Substitutions in a nanobody against an antibiotic biosynthesis monooxygenase

The target is an antibiotic biosynthesis monooxygenase from Propionibacteriales, possibly one domain of it.

Target sequence: MFVQVVRGVVADPAATFARLDDWLERLAPGAAGWLGTTAGVTADGELVSFVRFASAADARRSSDRVEQGLWWAGSVLLFTGDVVFDNYDDVELVGDGGADGAGTVEVLLGRTRRGRSAQELGARLAALTADPATGAIGGLLGHHDDGQFTHALWFCRSVSARAEPVLDPRSLRAGRLVGVDVRVLRLQSLWFGSPERAGRPA

Starting nanobody, numbered sequentially along the chain: EVQLVESGGGLVQAGGSLRLFCAASGFTISNDHMAWLRQAPGKRREWVALINKDGDAKYADSVKDRFTISRDNAKNTVSLQMNSLKPEDTAIYFCARIDTDYPVLWGQGTQVTVSS

Predicted structure:
């Protein structure tokens, strides 16, 4: 499994989701190995998108298409700052990795502290959702050898909004598992795309 | 140090031609989409032309048949030949690298002014 995480501040979430709708209609049918995309926007306007492919090679073939490049050339104009791509070949899944049906998404991103492993991080993160009442229905953890990681959890629609996120960085910092620069994001406006929906009329 | 530097801009009469150049340093363009975008005074930045790693090119409708994007991987450059220039083409022209392995990279831009 390969996951591309795309991040950047957008001024107009509705216009951004319209670009994703265009991608789903026009480009998804030709995106061999695409498994689905979950995207959302924080209250501060930061887009976070999780694009899943069966392999890095599939993702690269899709990215090399001139139509994909053109779609990006139009889409970068929706961002008011940098567009950042974080690509992960080493991905652990919660459930099937899809987020269809989620009501909220929490994202934890940063770097593990020196000498800590992806397995230690994964175990600690799994403990945060051990209680079924948390309502986590799926997620993913991407990790690099240099300690950079992105973790996302999808929560079912029936879960009430929480004052505090489940992915609380304070407890992870107290355990000295992650660096001080770890961020938690809560995605409030969500978009989903999957191969079952590709090429369908709206 | 990774950067793009545009050159070749200037003042030209309507109906004239210019050739813009974009030089890449700190990376090799051989595997990237390369694009030209432009920003006219008081307007949003808009895409103009894109070329993929294989040389396939696409153009905005407003510049089709007048502009040609090309890449020279050996010189690590991208160029934009602009013919039949109109006053509406007056803008700052930016070169961009679009590759999902790296952050989107912009040049600083070069001014093109087309007088009537």
């Amino acid at each position: 499994m390969f996951v591309q995480v795309v991040r950047g501040v957008v001024a107009d979430p509705a216009a951004t989701f319209a670009r994703l709708d265009d991608w789903l209609e026009r480009l998804a049918p030709g995106a061999a190995g695409w498994l689905g995309t979950t995207a959302g926007v924080t209250a501060d306007g930061e887009l976070v998108s999780f694009v899943r492919f069966a392999s890095a090679a599939d993702a690269r073939r899709s990215s090399d298409r001139v139509e994909q490049g053109l779609w990006w050339a139009g889409s970068v104009l929706l961002f008011t700052g940098d567009v950042v791509f974080d690509n992960y070949d080493d991905v652990e899944l919660v459930g099937d990795g899809g987020a269809d049906g989620a009501g909220t998404v929490e994202v934890l991103l940063g770097r593990t502290r020196r000498g800590r492993s992806a397995q230690e991080l994964g175990a600690r993160l799994a403990a945060l959702t051990a209680d079924p009442a948390t309502g986590a229905i799926g997620g993913l953890l991407g990790h690099h050898d240099d300690g950079q990681f992105t973790h996302a959890l999808w929560f079912c629609r029936s879960v009430s909004a929480r004052a505090e996120p489940v992915l609380d960085p304070r407890s992870l910092r107290a355990g000295r598992l992650v660096g001080v620069d770890v961020r938690v994001l809560r995605l409030q406006s969500l978009w989903f795309g999957s191969p079952e929906r590709a090429g369908r009329p709206a | 140090e990774v950067q793009l530097v545009e050159s070749g801009g200037g003042l030209v009469q309507a109906g004239g031609s210019l050739r813009l150049f974009c030089a890449a340093s700190g990376f090799t363009i051989s595997n990237d989409h390369m694009a030209w975008l432009r920003q006219a005074p008081g307007k949003r930045r808009e895409w103009v032309a894109l070329i993929n790693k294989d040389g396939d090119a696409k153009y905005a409708d407003s510049v089709k048949d007048r502009f040609t994007i090309s890449r020279d991987n050996a010189k690590n450059t991208v160029s934009l030949q602009m013919n039949s220039l109109k006053p509406e083409d007056t803008a700052i022209y930016f070169c961009a690298r679009i590759d999902t392995d790296y952050p989107v990279l912009w040049g600083q831009g070069t001014q093109v002014t087309v007088s009537s």

Nothing here is measured experimentally; all structures and binding effects are computational predictions.

Step 1. The starting nanobody, as the working design, receives Y102R+V104Y in CDR3. Y102 grazes target F85, and V104 packs against target V76. The pair is predicted to impair binding severely and is dropped. R102 remains peripheral, while Y104 reaches both V76 and V83 of the target. The added contact brings no net benefit, perhaps because the large ring is hard to accommodate.

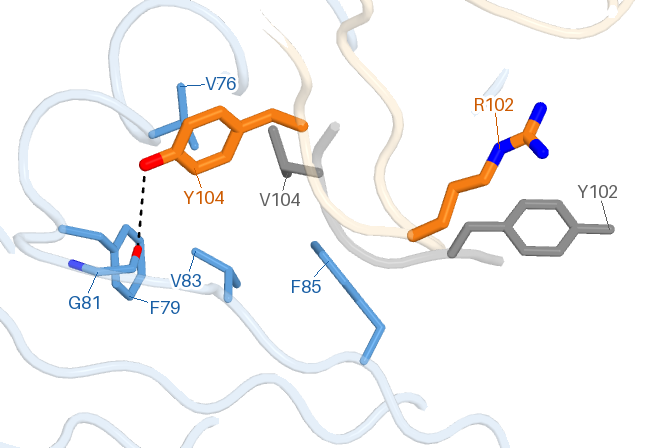
Y102R+V104Y near target V76, V83 and F85, with old side chains gray, new ones orange and target residues blue. In every panel, a dashed line is a polar contact in that particular model; only those that persist from model to model count as bonds in the text.

Step 2. N31D+N52V alters CDR1 N31, which has no stable contact, and CDR2 N52, which hydrogen-bonds to the target D64 backbone and touches V66. The predicted effect on binding is unfavorable. D31 stays unengaged, and V52 keeps only the V66 contact. Valine's side chain cannot hydrogen-bond, which may contribute.

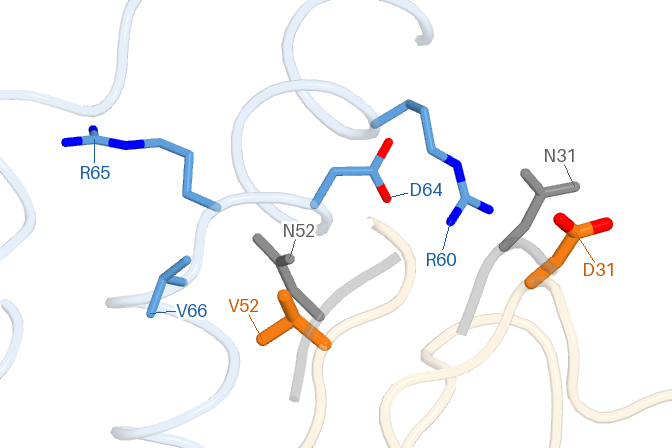
N31D+N52V with target R60, D64, R65 and V66.

Step 3. N31W+K53R changes the unengaged N31 and CDR2 K53, which rests against target D64. For this variant, predicted affinity declines sharply. W31 finds no partner and R53 forms a salt bridge with D64, but binder T100 loses its packing against target Q4 and its backbone bond to N87. The disturbance in CDR3 may outweigh the new charge pair.

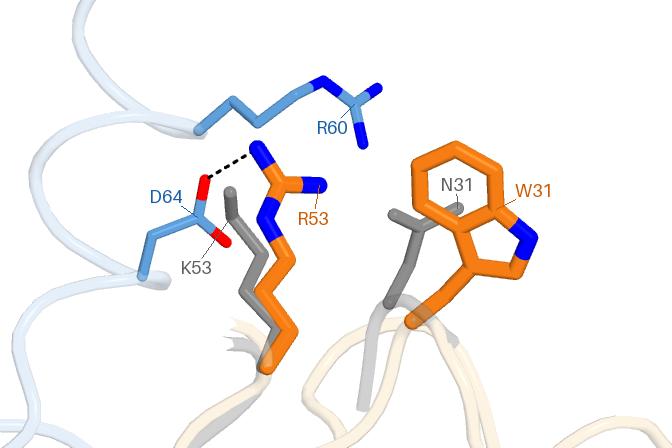
N31W+K53R with target R60 and D64.

Step 4. Y102I+V104L replaces the CDR3 residues that brush target F85 and lie against V76, respectively. The pair is expected to weaken binding greatly. I102 still only skims F85, and L104 adds target W72, while binder T100 again loses its backbone bond to target N87. A larger side chain at 104 may displace the loop.

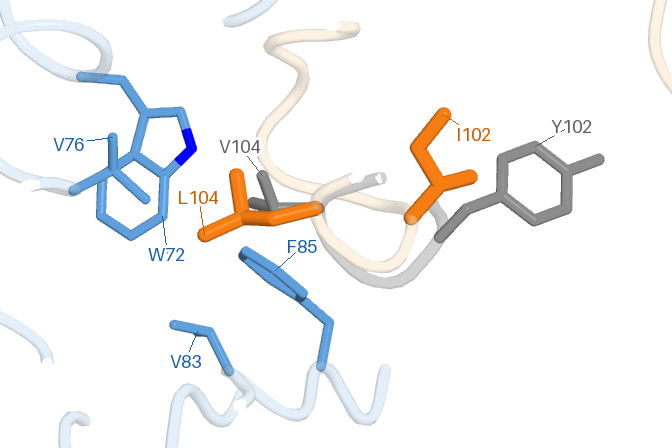
Y102I+V104L with target W72, V76, V83 and F85.

Step 5. H33L+T100L replaces two polar residues. CDR1 H33 bonds to the target S63 backbone and touches D64 and G69. CDR3 T100 bonds to target Q4, S63 and N87 and packs against Q4, W72 and F85. The computed effect is strongly unfavorable, with no reliable bound pose. Leucine cannot supply either side chain's hydrogen bonds, a plausible cause.

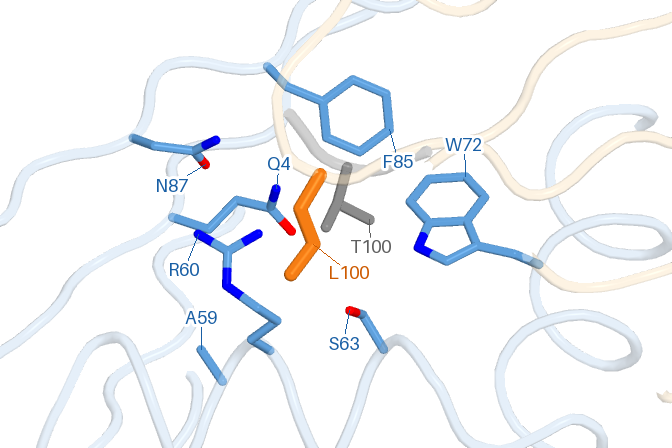
T100L with target Q4, S63, W72, F85 and N87.

Step 6. L50F+D56Y+I98Y places aromatic rings along a helical stretch of the target, where binder L50 touches V66 and G69, D56 touches V66, and I98 touches W72 and A73. Predicted affinity falls steeply, and the complex cannot be modelled with confidence. The rings may be too bulky for this close fit.

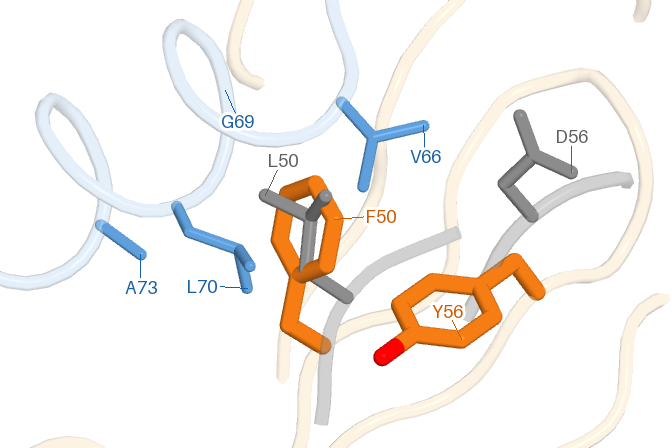
L50F+D56Y with target V66, G69, L70 and A73.

Step 7. Y102R+V104P again changes the CDR3 residues beside target F85 and V76. The pair is predicted to improve binding and enters the working design. R102 stays marginal, and P104 keeps the V76 contact. Binder D99 gains a backbone bond to target W72, and T100 gains packing against target Q68. Only position 104 differs from step 1, so proline is preferred to tyrosine there, possibly because its compact ring stiffens the loop.

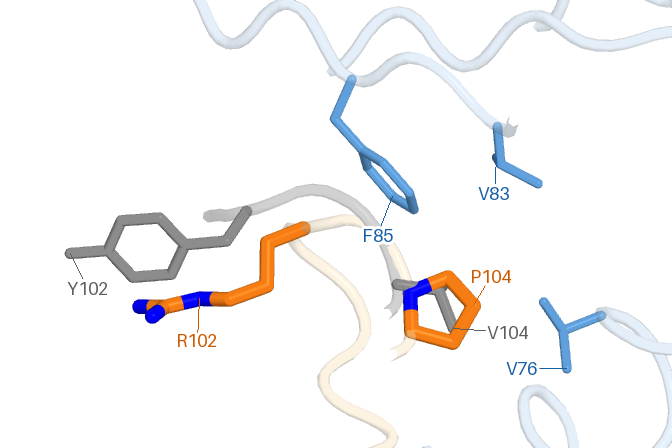
Y102R+V104P with target V76, V83 and F85.

Step 8. N52Y+I98L+R102F changes the binder residues contacting target D64 and V66, W72 and A73, and, faintly, F85. The predicted effect is highly unfavorable. Y52 loses the D64 bond, L98 trades W72 packing for a backbone bond, and F102 remains marginal. Binder H33 and K53 also lose packing against D64, suggesting a poorer fit in that region.

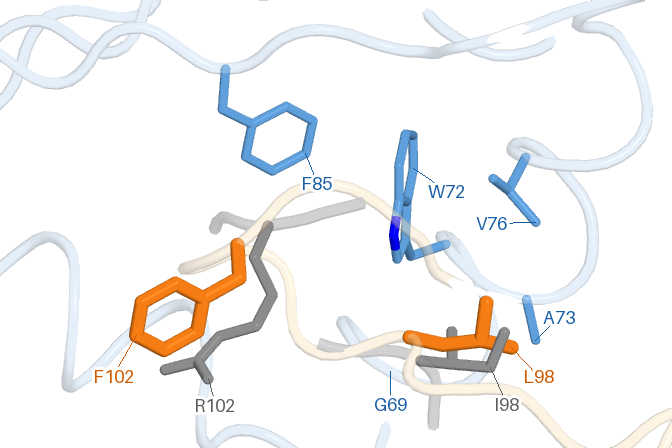
I98L+R102F with target G69, W72, A73, V76 and F85.

Step 9. I98V+R102K+P104A trims three CDR3 residues: I98 on target W72 and A73, R102 near F85, and P104 on V76. Computed affinity drops substantially. V98 no longer reaches W72, A104 only grazes V76, and K102 stays peripheral. The smaller side chains probably cover this hydrophobic surface less well.

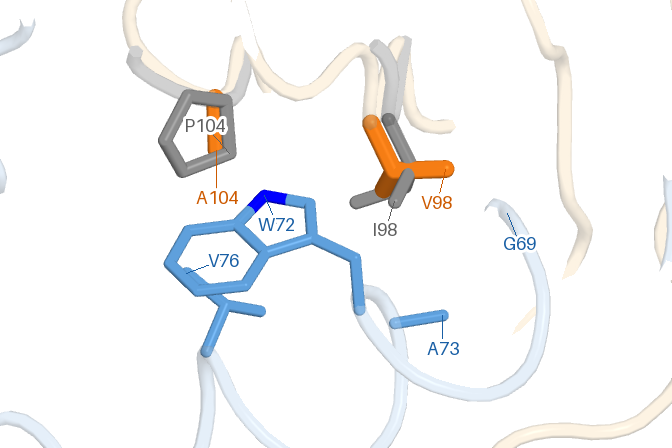
I98V+P104A with target G69, W72, A73 and V76.

Step 10. K53R+R102L changes K53, now salt-bridged to target D64, and R102, which skims target F85. The pair is predicted to impair binding severely. R53 keeps the bridge and L102 stays marginal, while binder D101 loses a backbone bond to target N87. These small differences do not readily explain so large a decline.

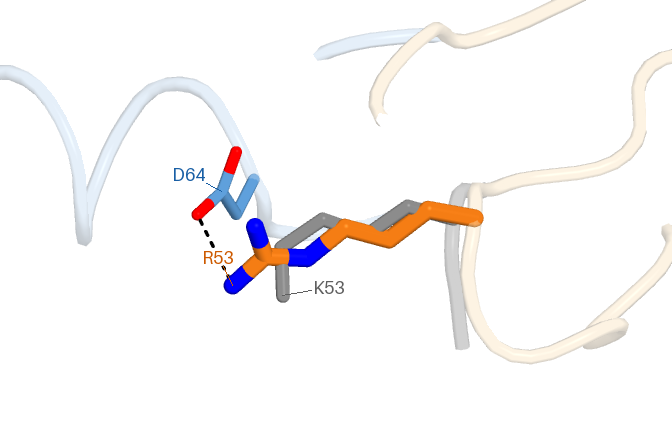
K53R with target D64.

Step 11. T100S+P103K alters CDR3, where T100 bonds to target Q4 and S63 and packs against Q68 and W72, and P103 rests on target F85. The predicted effect is favorable, and both substitutions are kept. S100 preserves those contacts and adds a bond to Q68, while K103 only brushes V83 and F85. Binder D101 gains a bond to S63, although R102 now lies near the like-charged target R60. The smaller serine may seat better in this polar site, but neither substitution is tested alone.

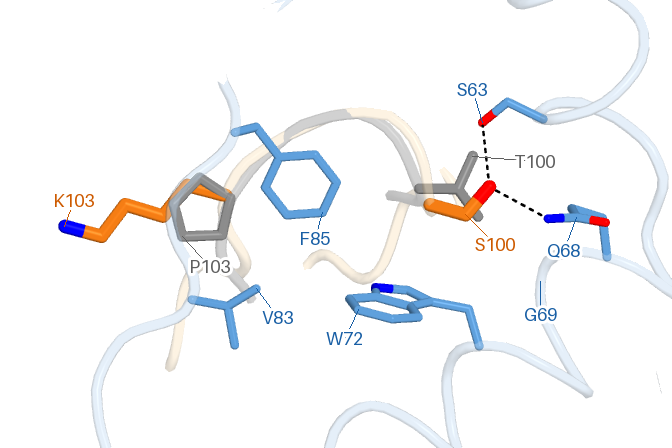
T100S+P103K with target S63, Q68, G69, W72, V83 and F85.

Step 12. S100D+P104L replaces S100, bonded to target Q4, S63 and Q68, and P104, now packed against target V76 and V83. Predicted affinity declines sharply. D100 abandons those bonds for a salt bridge with target R60, close to the acidic D64. Binder D101 loses its own bridge to R60, and L104 scarcely reaches V76. The loop appears to shift out of its site.

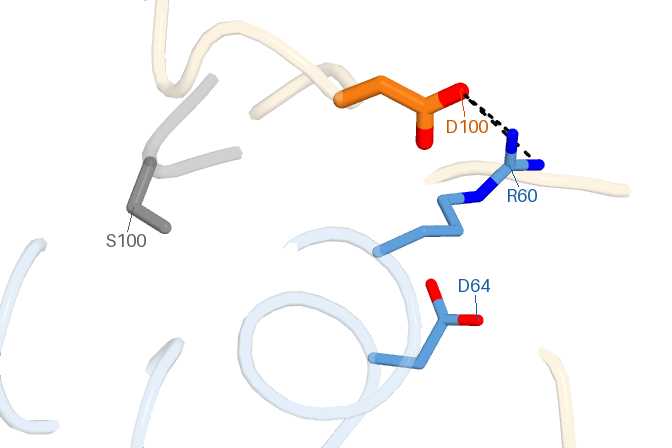
S100D with target R60 and D64, the old binder overlaid on the new pose.

Step 13. L50V+R102Y changes CDR2 L50, against target G69, and CDR3 R102, near target R60. The pair is expected to weaken binding greatly. V50 touches target G69 and L70, and Y102 removes the like-charge pairing. However, binder I98 and D99 lose contacts with target W72, and S100 loses its Q68 bond, so a looser CDR3 may be responsible.

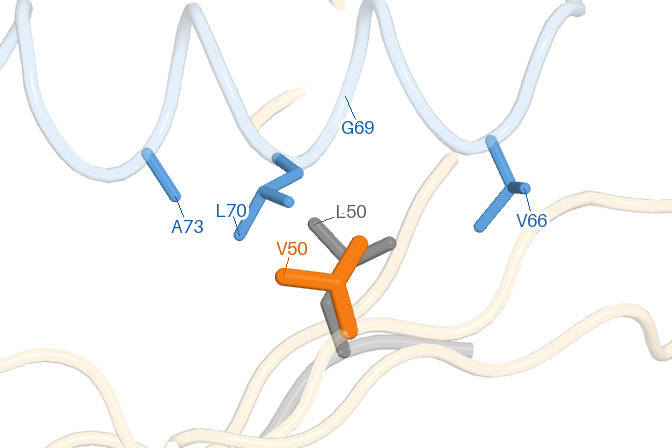
L50V with target V66, G69, L70 and A73.

Step 14. S100D+R102K revisits the serine bonded to target Q4, S63 and Q68 and the arginine near R60. The computed effect is unfavorable. D100 keeps those bonds this time and K102 grazes target F85, but binder D101 loses contact with S63. Two adjacent carboxylates may be difficult to seat here.

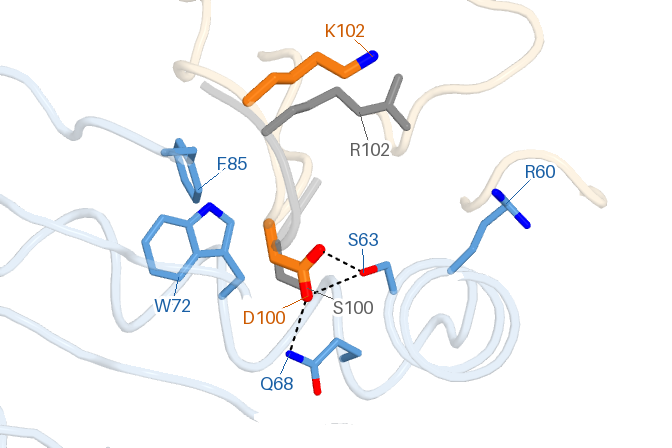
S100D+R102K with target R60, S63, Q68, W72 and F85.

Step 15. D32G+H33S+K58R spans CDR1 and CDR2. D32 has no stable contact, H33 bonds to the backbone of target S63 and R65 and touches G69, and K58 lies against target V66 and L70. Predicted affinity improves, and all three enter the working design. G32 is unengaged, S33 barely reaches S63, and R58 forms a salt bridge with target E67. Binder N52 regains its bond to target D64, and D99 bridges to R60. The charge pairs and a less crowded CDR1 may both help.

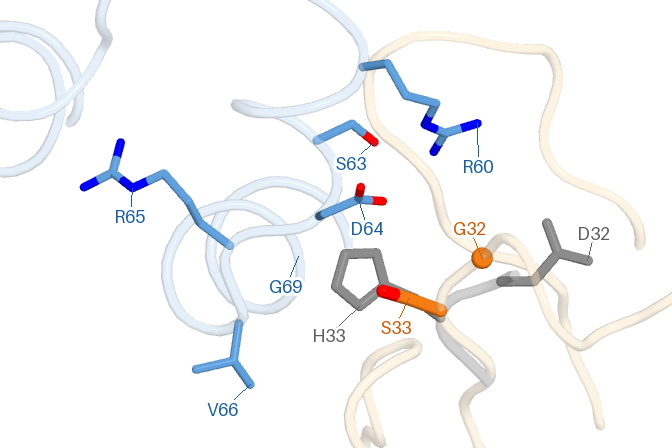
D32G+H33S with target R60, S63, D64, R65, V66 and G69.

Step 16. R58E+D101T+R102K changes three charged residues. R58 bridges to target E67, D101 bridges to R60 and bonds to S63 and N87, and R102 sits near R60. The set is predicted to impair binding severely. E58 keeps only packing contacts, T101 offers R60 a neutral hydrogen bond, and K102 retains the like-charge pairing. Loss of both salt bridges is the likely cause.

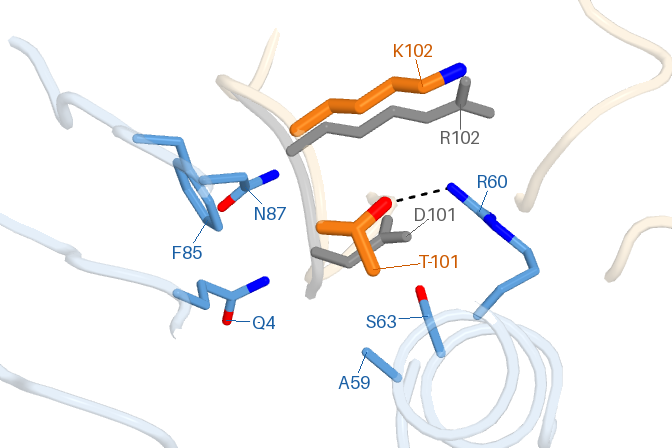
D101T+R102K with target Q4, A59, R60, S63, F85 and N87.

Step 17. S100N+K103S replaces S100, bonded to target Q4, S63 and Q68, and K103, at the edge of target V83 and F85. The predicted effect is unfavorable. N100 keeps the bonds, and S103 adds others to the backbone of V83 and F85. Binder D99 loses its bridge to target R60, which may offset these gains.

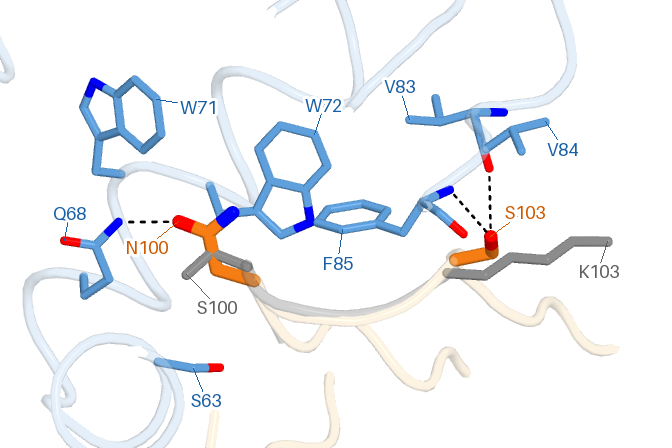
S100N+K103S with target S63, Q68, W72, V83 and F85.

Step 18. S33T+D99P changes S33, which skims target S63, and D99, which bridges to target R60 and bonds through its backbone to W72. Computed affinity declines. T33 stays marginal, and P99 keeps the backbone bond but cannot form the bridge. Binder I98 also loses target W72, and S100 loses Q4, suggesting that proline distorts this part of CDR3.

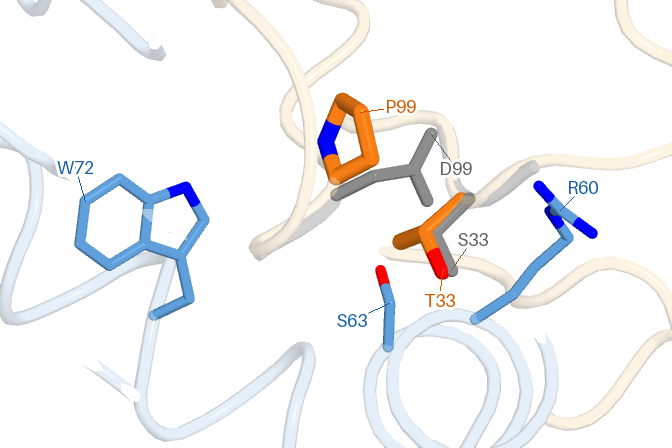
S33T+D99P with target R60, S63 and W72.

The best design is that of step 15, carrying D32G+H33S+K58R+T100S+Y102R+P103K+V104P. Its interface is modelled with confidence, and it is predicted to bind far better than the starting nanobody.

Final sequence: EVQLVESGGGLVQAGGSLRLFCAASGFTISNGSMAWLRQAPGKRREWVALINKDGDARYADSVKDRFTISRDNAKNTVSLQMNSLKPEDTAIYFCARIDSDRKPLWGQGTQVTVSS

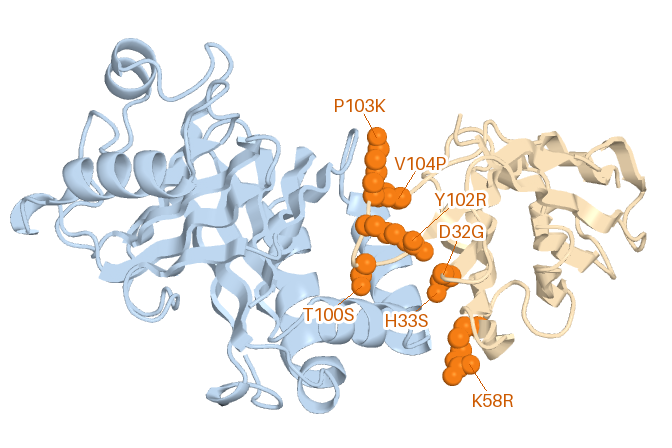
The final complex, with the target pale blue, the binder pale orange and side chains that differ from the start as orange spheres.

The predictions favor an interface centered on CDR3. Binder position 100 suits a small hydroxyl-bearing residue among target Q4, S63, Q68 and W72, and acids at 99 and 101 pair with target R60. Isoleucine at 98 and proline at 104 cover the hydrophobic W72, A73, V76 and V83 of the target. In CDR2, the favored arrangement has leucine at 50 over target G69, asparagine at 52 and lysine at 53 beside D64, and arginine at 58 facing E67. Framework L37, R45, W47 and W106 complete the packing against target L70, V76 and L77. Small residues are tolerated at binder positions 32 and 33. Variants replacing R102 all fare worse, although its contacts do not explain why.

The predictions disfavor bulky residues at 104, aromatic rings along the target's helical face, leucine or aspartate at 100, and loss of the salt bridges to R60 and E67. Because every step combines substitutions, most of these preferences are inferences rather than isolated effects.